# Antibody mutations against ribonuclease VapC

The target was ribonuclease VapC from unclassified Syntrophaceae.

Target sequence: MSAEQFLVDTTVWVNFFRGGNDSLKERMAGLIADDRVCMTEIIIFELLRGARSQKEYKMLLKDFSALPALSLDAKALQTAWETAFLCRQRGLNIPALDTLIASIAIRHGVTLMHSDRHYDLLSRHTSLKALAL

Starting antibody Fv, with heavy (H:) and light (L:) chains each numbered sequentially: VH: DVQLQESGPSLVKPSQTLSLTCSVTGDSKRTGFMSWIRKFPGNRLEYMGYVGIGDYILYNPSLKSRISITRDTSKNQYYLDLNSVTTEDTATYYCANVTKSYWGQGTLVTVSA VL: DIVLTQSPATLSVTPGNSVSLSCRASQSVSDSLHWYQQKSHESPRLLIKFASTRMSGIPSRFSGSGSGTDFTLSINSVETEDFGMYFCQQRYTWPYTFGGGTKLEIK

The predicted pose of the binder on its target:
Amino acid sequence: MSAEQFLVDTTVWVNFFRGGNDSLKERMAGLIADDRVCMTEIIIFELLRGARSQKEYKMLLKDFSALPALSLDAKALQTAWETAFLCRQRGLNIPALDTLIASIAIRHGVTLMHSDRHYDLLSRHTSLKALAL
Amino acid sequence: DVQLQESGPSLVKPSQTLSLTCSVTGDSKRTGFMSWIRKFPGNRLEYMGYVGIGDYILYNPSLKSRISITRDTSKNQYYLDLNSVTTEDTATYYCANVTKSYWGQGTLVTVSA
Amino acid sequence: DIVLTQSPATLSVTPGNSVSLSCRASQSVSDSLHWYQQKSHESPRLLIKFASTRMSGIPSRFSGSGSGTDFTLSINSVETEDFGMYFCQQRYTWPYTFGGGTKLEIK
Repeated sequence: MSAEQFLVDTTVWVNFFRGGNDSLKERMAGLIADDRVCMTEIIIFELLRGARSQKEYKMLLKDFSALPALSLDAKALQTAWETAFLCRQRGLNIPALDTLIASIAIRHGVTLMHSDRHYDLLSRHTSLKALAL
Repeated sequence: DVQLQESGPSLVKPSQTLSLTCSVTGDSKRTGFMSWIRKFPGNRLEYMGYVGIGDYILYNPSLKSRISITRDTSKNQYYLDLNSVTTEDTATYYCANVTKSYWGQGTLVTVSA
Repeated sequence: DIVLTQSPATLSVTPGNSVSLSCRASQSVSDSLHWYQQKSHESPRLLIKFASTRMSGIPSRFSGSGSGTDFTLSINSVETEDFGMYFCQQRYTWPYTFGGGTKLEIK
């Protein structure tokens, strides 16, 4: 039986780097130690934009590259644009990057850990497995 | 393949600081998480702490403010400092990536007057 | 801290016989329970991850079972290279902890 895998959204990573949330930090550390945390280029992109120095940028790029990668392949992209259109038809205003991230999680069969209500909305209208923190 | 190598003194006097280095060679792309673990005489293992993504660090509460774990990402080196040592700190010290099961060979450090 | 109690502390066995090693956790660790072997003068080697998943290159005579608080490592038909120390480790709750070990020795 394979262990459950997680794609960790930018919102959770930001909270992880912010001080004062020891239980989140411990939970994330355990999942990383058990090789259950995946990464994707879109989330790396969002996180590296916030690097405060070239030293931090180089460090984070190397650290994130050590995580199992989930690609935005053609099928994930097709899921994303179909989902975006469906959501708009239903009156849901979901940011494009959130839709892309959700589609990567769906494509690769992983649970998305997040702290953004848009992913709860997406999980009600798609096959996204979402874990709000 | 990845190799981990601990280095540092084998003998430290009580009240001094024990300082060890873990050097990583080979394909280090998959070693962004590093732990320090020690084995006491009598085969008891203790997880001392870890450093990982974004320099996030966890320390075993039993070691409190005596322990410092750091790294230099550009050198692929990880460091352990343990302050104010006593003979109770005599152990074999390992650096390890427990996720991928890469362990260094271990280095015996004896704390003795 | 979660305490892992391994029993027996020492297990004497004639090669060819089968054995079971026990690890009991003071509270649930779900499936985040891992088994290591450490032979004399070697670093620990991960045998079983997540209670029951055998690592690549580990002989099929090793198997693990259990969940929650009660875990077992089984070795069918012990071979001479199997003698040494066996440790369980939990990575469910920080700080991560090891059991006290079981020494497997020749009878």

All structures and binding outcomes here were predicted by computer, not measured.

## Trial 1: valine in place of H:Gly52

H:Gly52, in CDR-H2, only grazed target Asp63. The short version for valine here: better predicted binding.

The new side chain rested against target Ala29, and H:Tyr50 gained hydrogen bonds to the backbone of target Ala29 and Ala33. Valine probably filled space that glycine had left empty along this helix. This design became the running best.

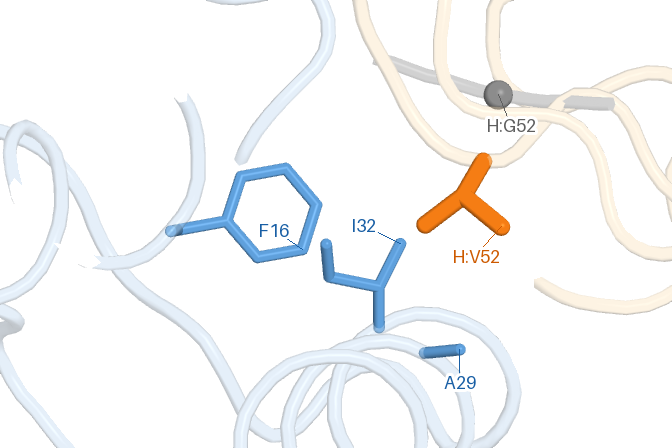
Valine in place of H:Gly52 near target Phe16, Ala29 and Ile32, with the old residue gray, the new one orange and the target blue. In every panel, a dashed line is a polar contact in that particular model; the text goes by what most predictions agree on, which may be fewer bonds.

## Trial 2: threonine in place of L:Tyr96

L:Tyr96, in CDR-L3, hydrogen-bonded to the backbone of target Gly30. For threonine, the model expected binding to fall.

The shorter residue made no lasting contact with the target, and losing the large ring may have left this region poorly supported. Tyrosine stayed.

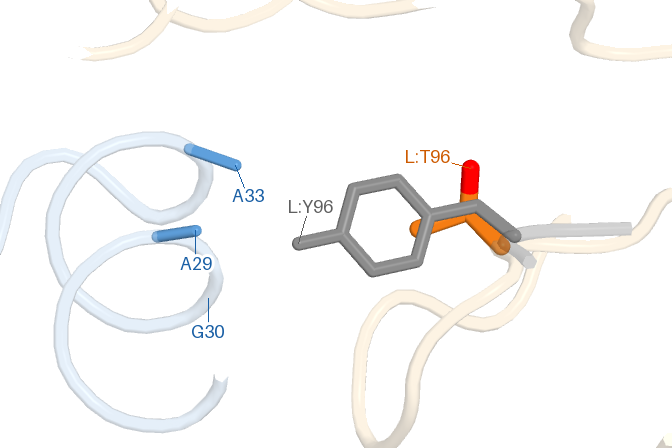
Threonine in place of L:Tyr96, with target Ala29, Gly30 and Ala33.

## Trial 3: arginine in place of H:Lys100

H:Lys100, in CDR-H3, formed a salt bridge with target Asp35. According to the prediction, arginine made the binder no better or worse at holding the target.

It kept the bridge and added a hydrogen bond to the backbone of target Ala66. Either positive side chain apparently served, and lysine remained.

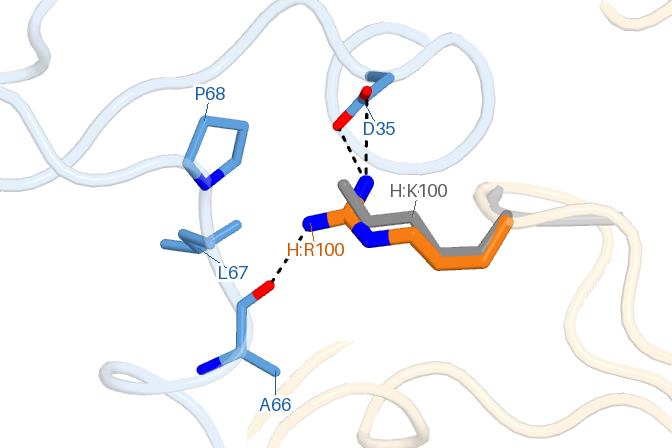
Arginine in place of H:Lys100, with target Asp35, Ala66 and Leu67.

## Trial 4: arginine in place of H:Ile53, phenylalanine in place of H:Leu58, methionine in place of H:Thr99

In CDR-H2, H:Ile53 nestled against target Trp13, Phe16, Phe17, Asp63 and Phe64, while H:Leu58 brushed target Glu26 and Ala29. H:Thr99, in CDR-H3, hydrogen-bonded to the backbone of target Ile32 and Ala33. In this binder, the three mutations sharply reduced predicted binding.

No reliable binding arrangement emerged, and all were discarded. Burying arginine's charge among aromatic rings is a plausible cause, though no mutation was isolated.

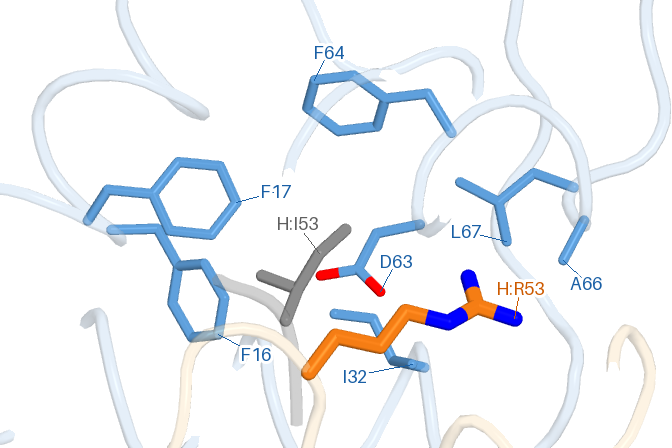
Arginine in place of H:Ile53, with target Phe16, Phe17, Asp63 and Phe64.

## Trial 5: serine in place of H:Thr99

Besides its backbone hydrogen bonds, H:Thr99 leaned on target Ala33 and Asp35. Under this mutation, predicted affinity held about steady.

Serine still touched both residues but lost the hydrogen bonds, suggesting that they contributed little here. The running best kept threonine.

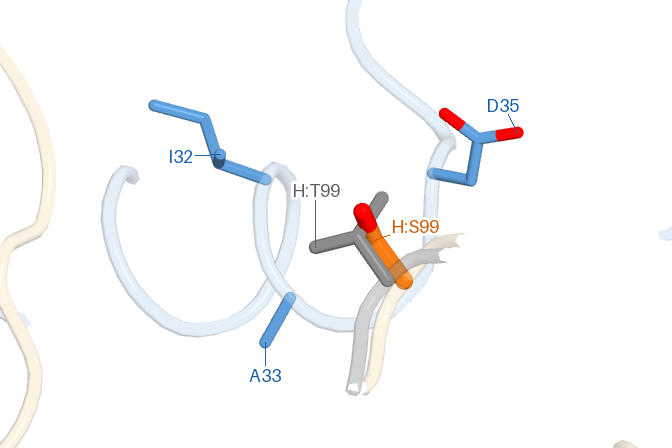
Serine in place of H:Thr99, with target Ile32, Ala33 and Asp35.

## Trial 6: valine in place of H:Phe33, serine in place of H:Asp55, phenylalanine in place of L:Tyr96

H:Phe33, in CDR-H1, lay against target Ile32, Ala66 and Leu67. H:Asp55, in CDR-H2, touched target Met59, and L:Tyr96 bonded to target Gly30. With these mutations, the binder was predicted to rank alongside the running best.

H:Val33 met target Ala33, H:Ser55 only skimmed Met59, and L:Phe96 had no stable contact. H:Val52 and H:Ile53 both reached target Ile32, perhaps offsetting the losses. Beside trial 2, this hinted that the ring at L:96 mattered more than its hydroxyl. Nothing was kept.

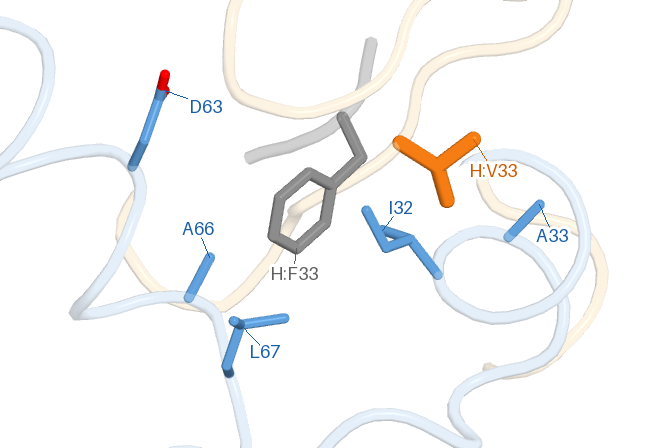
Valine in place of H:Phe33, with target Ile32, Ala33, Ala66 and Leu67.

## Trial 7: alanine in place of H:Gly32, tyrosine in place of H:Phe33, serine in place of H:Thr99

H:Gly32, in CDR-H1, grazed target Ala66, and H:Phe33 covered target Ile32, Ala66 and Leu67. H:Thr99 bonded to the backbone of target Ile32 and Ala33. The short version for this trio: binding was predicted to improve.

H:Tyr33 and H:Ser99 both hydrogen-bonded to the backbone of target Ala33, and the serine also bonded to target Asp35. H:Ala32 made only light contacts, while H:Tyr50 moved its hydrogen bonding to target Gly30. Serine alone had changed little, so the gain probably involved the CDR-H1 mutations or the combination. All three entered the running best.

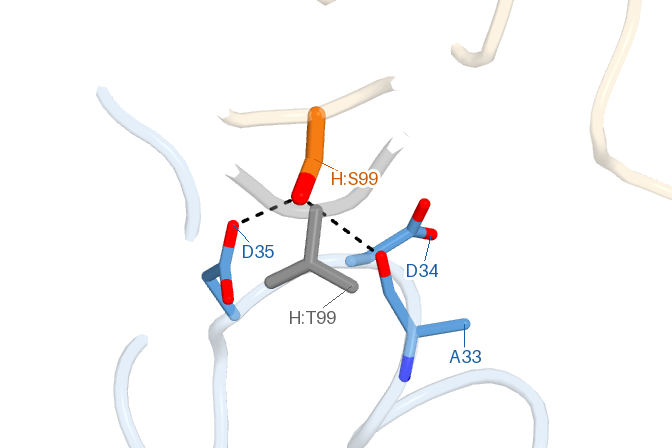
Serine in place of H:Thr99, with the old binder laid onto the new pose and target Ala33, Asp34 and Asp35 drawn.

## Trial 8: isoleucine in place of H:Val52

H:Val52 now sat against target Ala29 and Ile32. For isoleucine, the model expected binding to drop.

It touched the same residues, but H:Tyr50 lost its bond to target Gly30. The extra carbon may have crowded a space that valine already filled. Valine stayed.

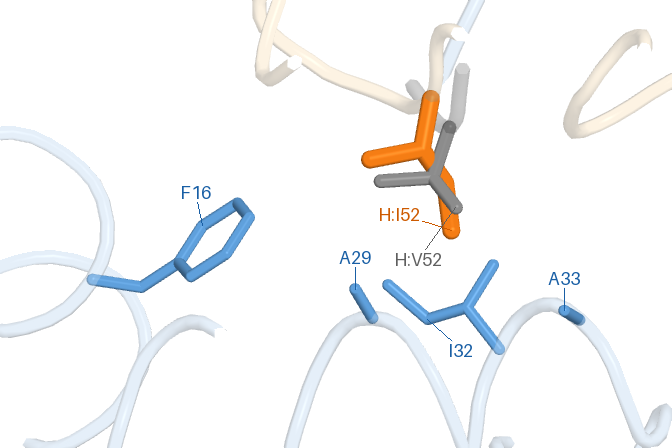
Isoleucine in place of H:Val52, with target Phe16, Ala29, Ile32 and Ala33.

## Trial 9: proline in place of H:Ile53, leucine in place of H:Ser99, leucine in place of L:Phe50

H:Ile53 contacted target Trp13, Asp63 and Leu67, and H:Ser99 bonded to target Ala33 and Asp35. L:Phe50, in CDR-L2, rested on target Ala3 and Asp34. According to the prediction, these mutations made the binder far worse at holding the target.

H:Pro53 lost Trp13 and Leu67, H:Leu99 could not replace serine's hydrogen bonds, and L:Leu50 lost Asp34. Both hydrophobic and polar contacts suffered, so the cause could not be narrowed to one mutation. The set was rejected.

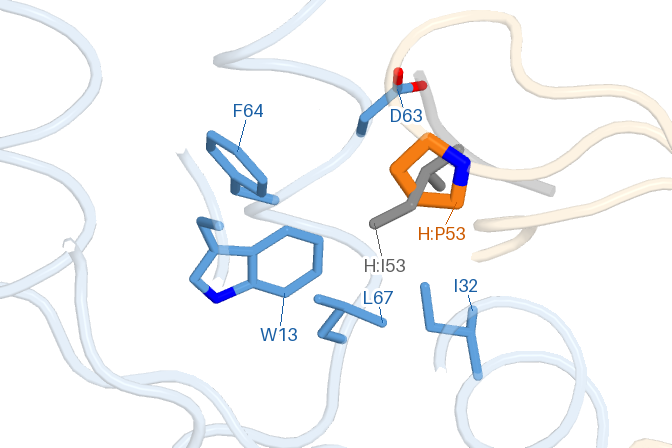
Proline in place of H:Ile53, with target Trp13, Ile32, Asp63 and Leu67.

## Trial 10: phenylalanine in place of H:Tyr33, arginine in place of H:Lys100, isoleucine in place of L:Tyr96

H:Tyr33 bonded to target Ala33, H:Lys100 paired with target Asp35, and L:Tyr96 now only brushed target Gly30. In this binder, the combination reduced predicted binding.

The antibody shifted on the target. H:Phe33 lost the hydrogen bond and settled against target Ile32, Asp63, Ala66 and Leu67. H:Arg100 kept the salt bridge, and L:Ile96 grazed target Ala33. Since arginine alone had been neutral, the missing H:33 hydroxyl or L:96 ring seemed the likelier cause. None was retained.

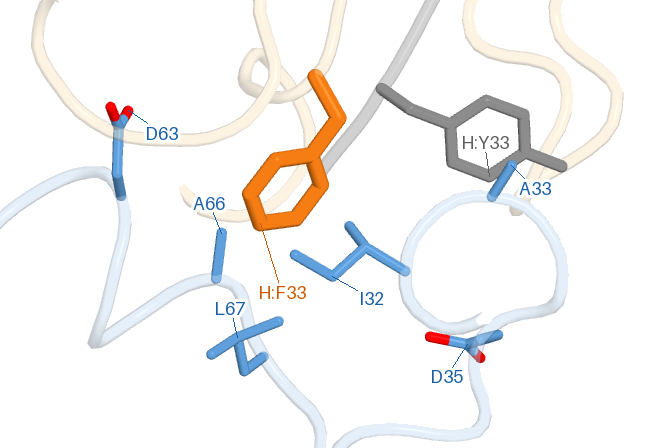
Phenylalanine in place of H:Tyr33, with target Ile32, Ala33, Ala66 and Leu67.

## Trial 11: tyrosine in place of H:Arg30, valine in place of H:Tyr50, tryptophan in place of L:Phe50

H:Arg30, in CDR-H1, touched target Lys62 and Ala66. H:Tyr50, in CDR-H2, lay across target Ala29 and Ala33 and bonded to Gly30. L:Phe50 touched target Ala3 and Asp34. Under these mutations, predicted affinity went down.

L:Trp50 spread onto target Gln5, Asp35 and Arg36, but H:Tyr30 lost Ala66, and H:Val50 kept only a glancing contact with Ala33. Losing tyrosine's hold on the helix may have outweighed tryptophan's wider reach. The running best stood.

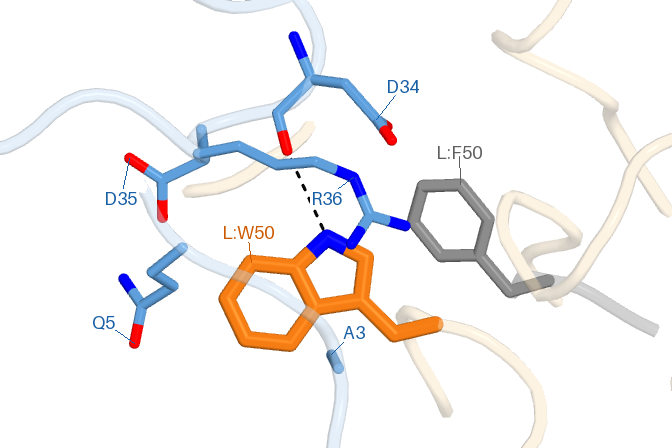
Tryptophan in place of L:Phe50, with target Ala3, Gln5, Asp34, Asp35 and Arg36.

## Trial 12: threonine in place of H:Arg30

H:Arg30 lay against target Lys62 and Ala66. With threonine, the binder was expected to rank about level with the running best.

Threonine reached both residues, suggesting that neither arginine's length nor its charge was needed. The mutation was not carried forward.

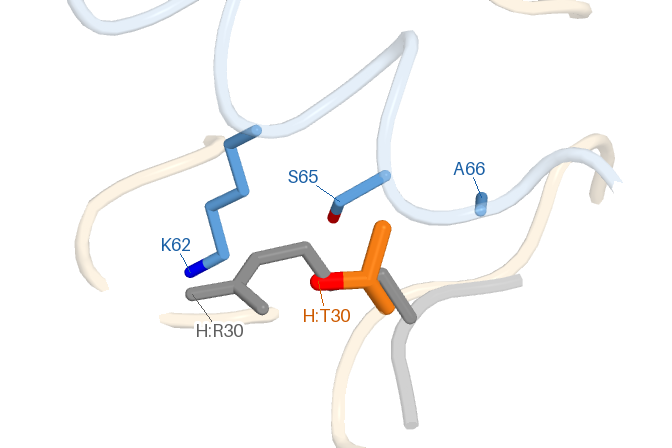
Threonine in place of H:Arg30, with target Lys62, Ser65 and Ala66.

## Trial 13: tyrosine in place of L:Phe50

The ring of L:Phe50 met target Ala3 and Asp34. The short version for tyrosine: about the same predicted binding.

It preserved those contacts and added a hydrogen bond to Asp34, which may merely have replaced a bond to water. Phenylalanine remained.

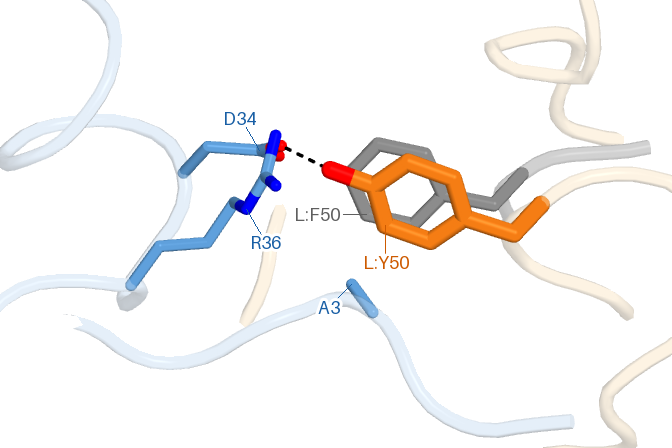
Tyrosine in place of L:Phe50, with target Ala3, Asp34 and Arg36.

## Trial 14: leucine in place of H:Arg30, arginine in place of H:Tyr33, phenylalanine in place of H:Tyr56

H:Arg30 touched target Lys62 and Ala66, and H:Tyr33 bonded to target Ala33. H:Tyr56, in CDR-H2, lay against target Phe16, Lys25 and Ala29. For this set, the model expected binding to weaken.

H:Phe56 kept its neighbors, but H:Leu30 lost steady contact. H:Arg33 traded the backbone hydrogen bond for a salt bridge with target Asp35, perhaps of little value because H:Lys100 already paired with it. The CDR-H1 mutations were thus the likelier cause, and all three were dropped.

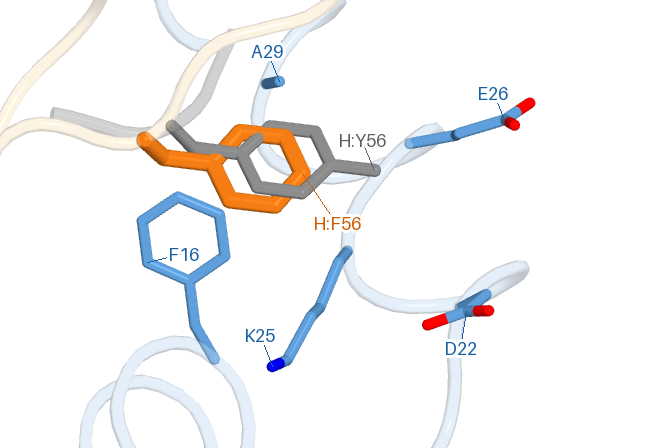
Phenylalanine in place of H:Tyr56, with target Phe16, Lys25 and Ala29.

## The final design

The best design came from trial 7 and carried H:Ala32, H:Tyr33, H:Val52 and H:Ser99. It was predicted to bind far better than the start, with a confidently modelled interface.

Final sequence: VH: DVQLQESGPSLVKPSQTLSLTCSVTGDSKRTAYMSWIRKFPGNRLEYMGYVVIGDYILYNPSLKSRISITRDTSKNQYYLDLNSVTTEDTATYYCANVSKSYWGQGTLVTVSA VL: DIVLTQSPATLSVTPGNSVSLSCRASQSVSDSLHWYQQKSHESPRLLIKFASTRMSGIPSRFSGSGSGTDFTLSINSVETEDFGMYFCQQRYTWPYTFGGGTKLEIK

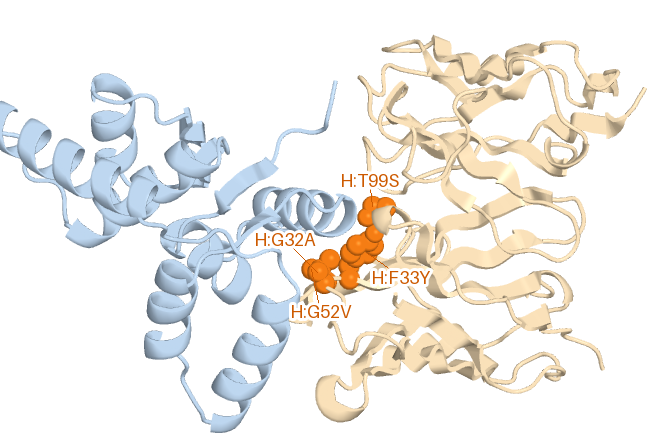
The final complex, with the target pale blue, the binder pale orange and the side chains that differ from the start as orange spheres.

## What this target wants

The predictions favored a close fit along the target helix from Ala29 to Ala33: valine at H:52, rather than glycine or isoleucine, and tyrosines at H:33 and H:50 to reach backbone atoms. Nearby, H:Ile53 covered target Trp13 and Leu67, while an aromatic ring at H:56 met target Phe16.

The target's acidic residues suited positive partners. Lysine or arginine at H:100 paired with Asp35, while L:Arg91 paired with Asp34 and framework H:Arg71 with Asp63, though neither of these arginines was varied. A small hydroxyl-bearing residue suited H:99, and aromatic rings suited L:50 and L:96. H:30 tolerated threonine.

The predictions argued against threonine at L:96 and, on evidence from combined mutations only, against arginine or proline at H:53, bulky residues at H:99, and replacing the tyrosines at H:33 or H:50. An added hydrogen bond did not by itself ensure better predicted binding.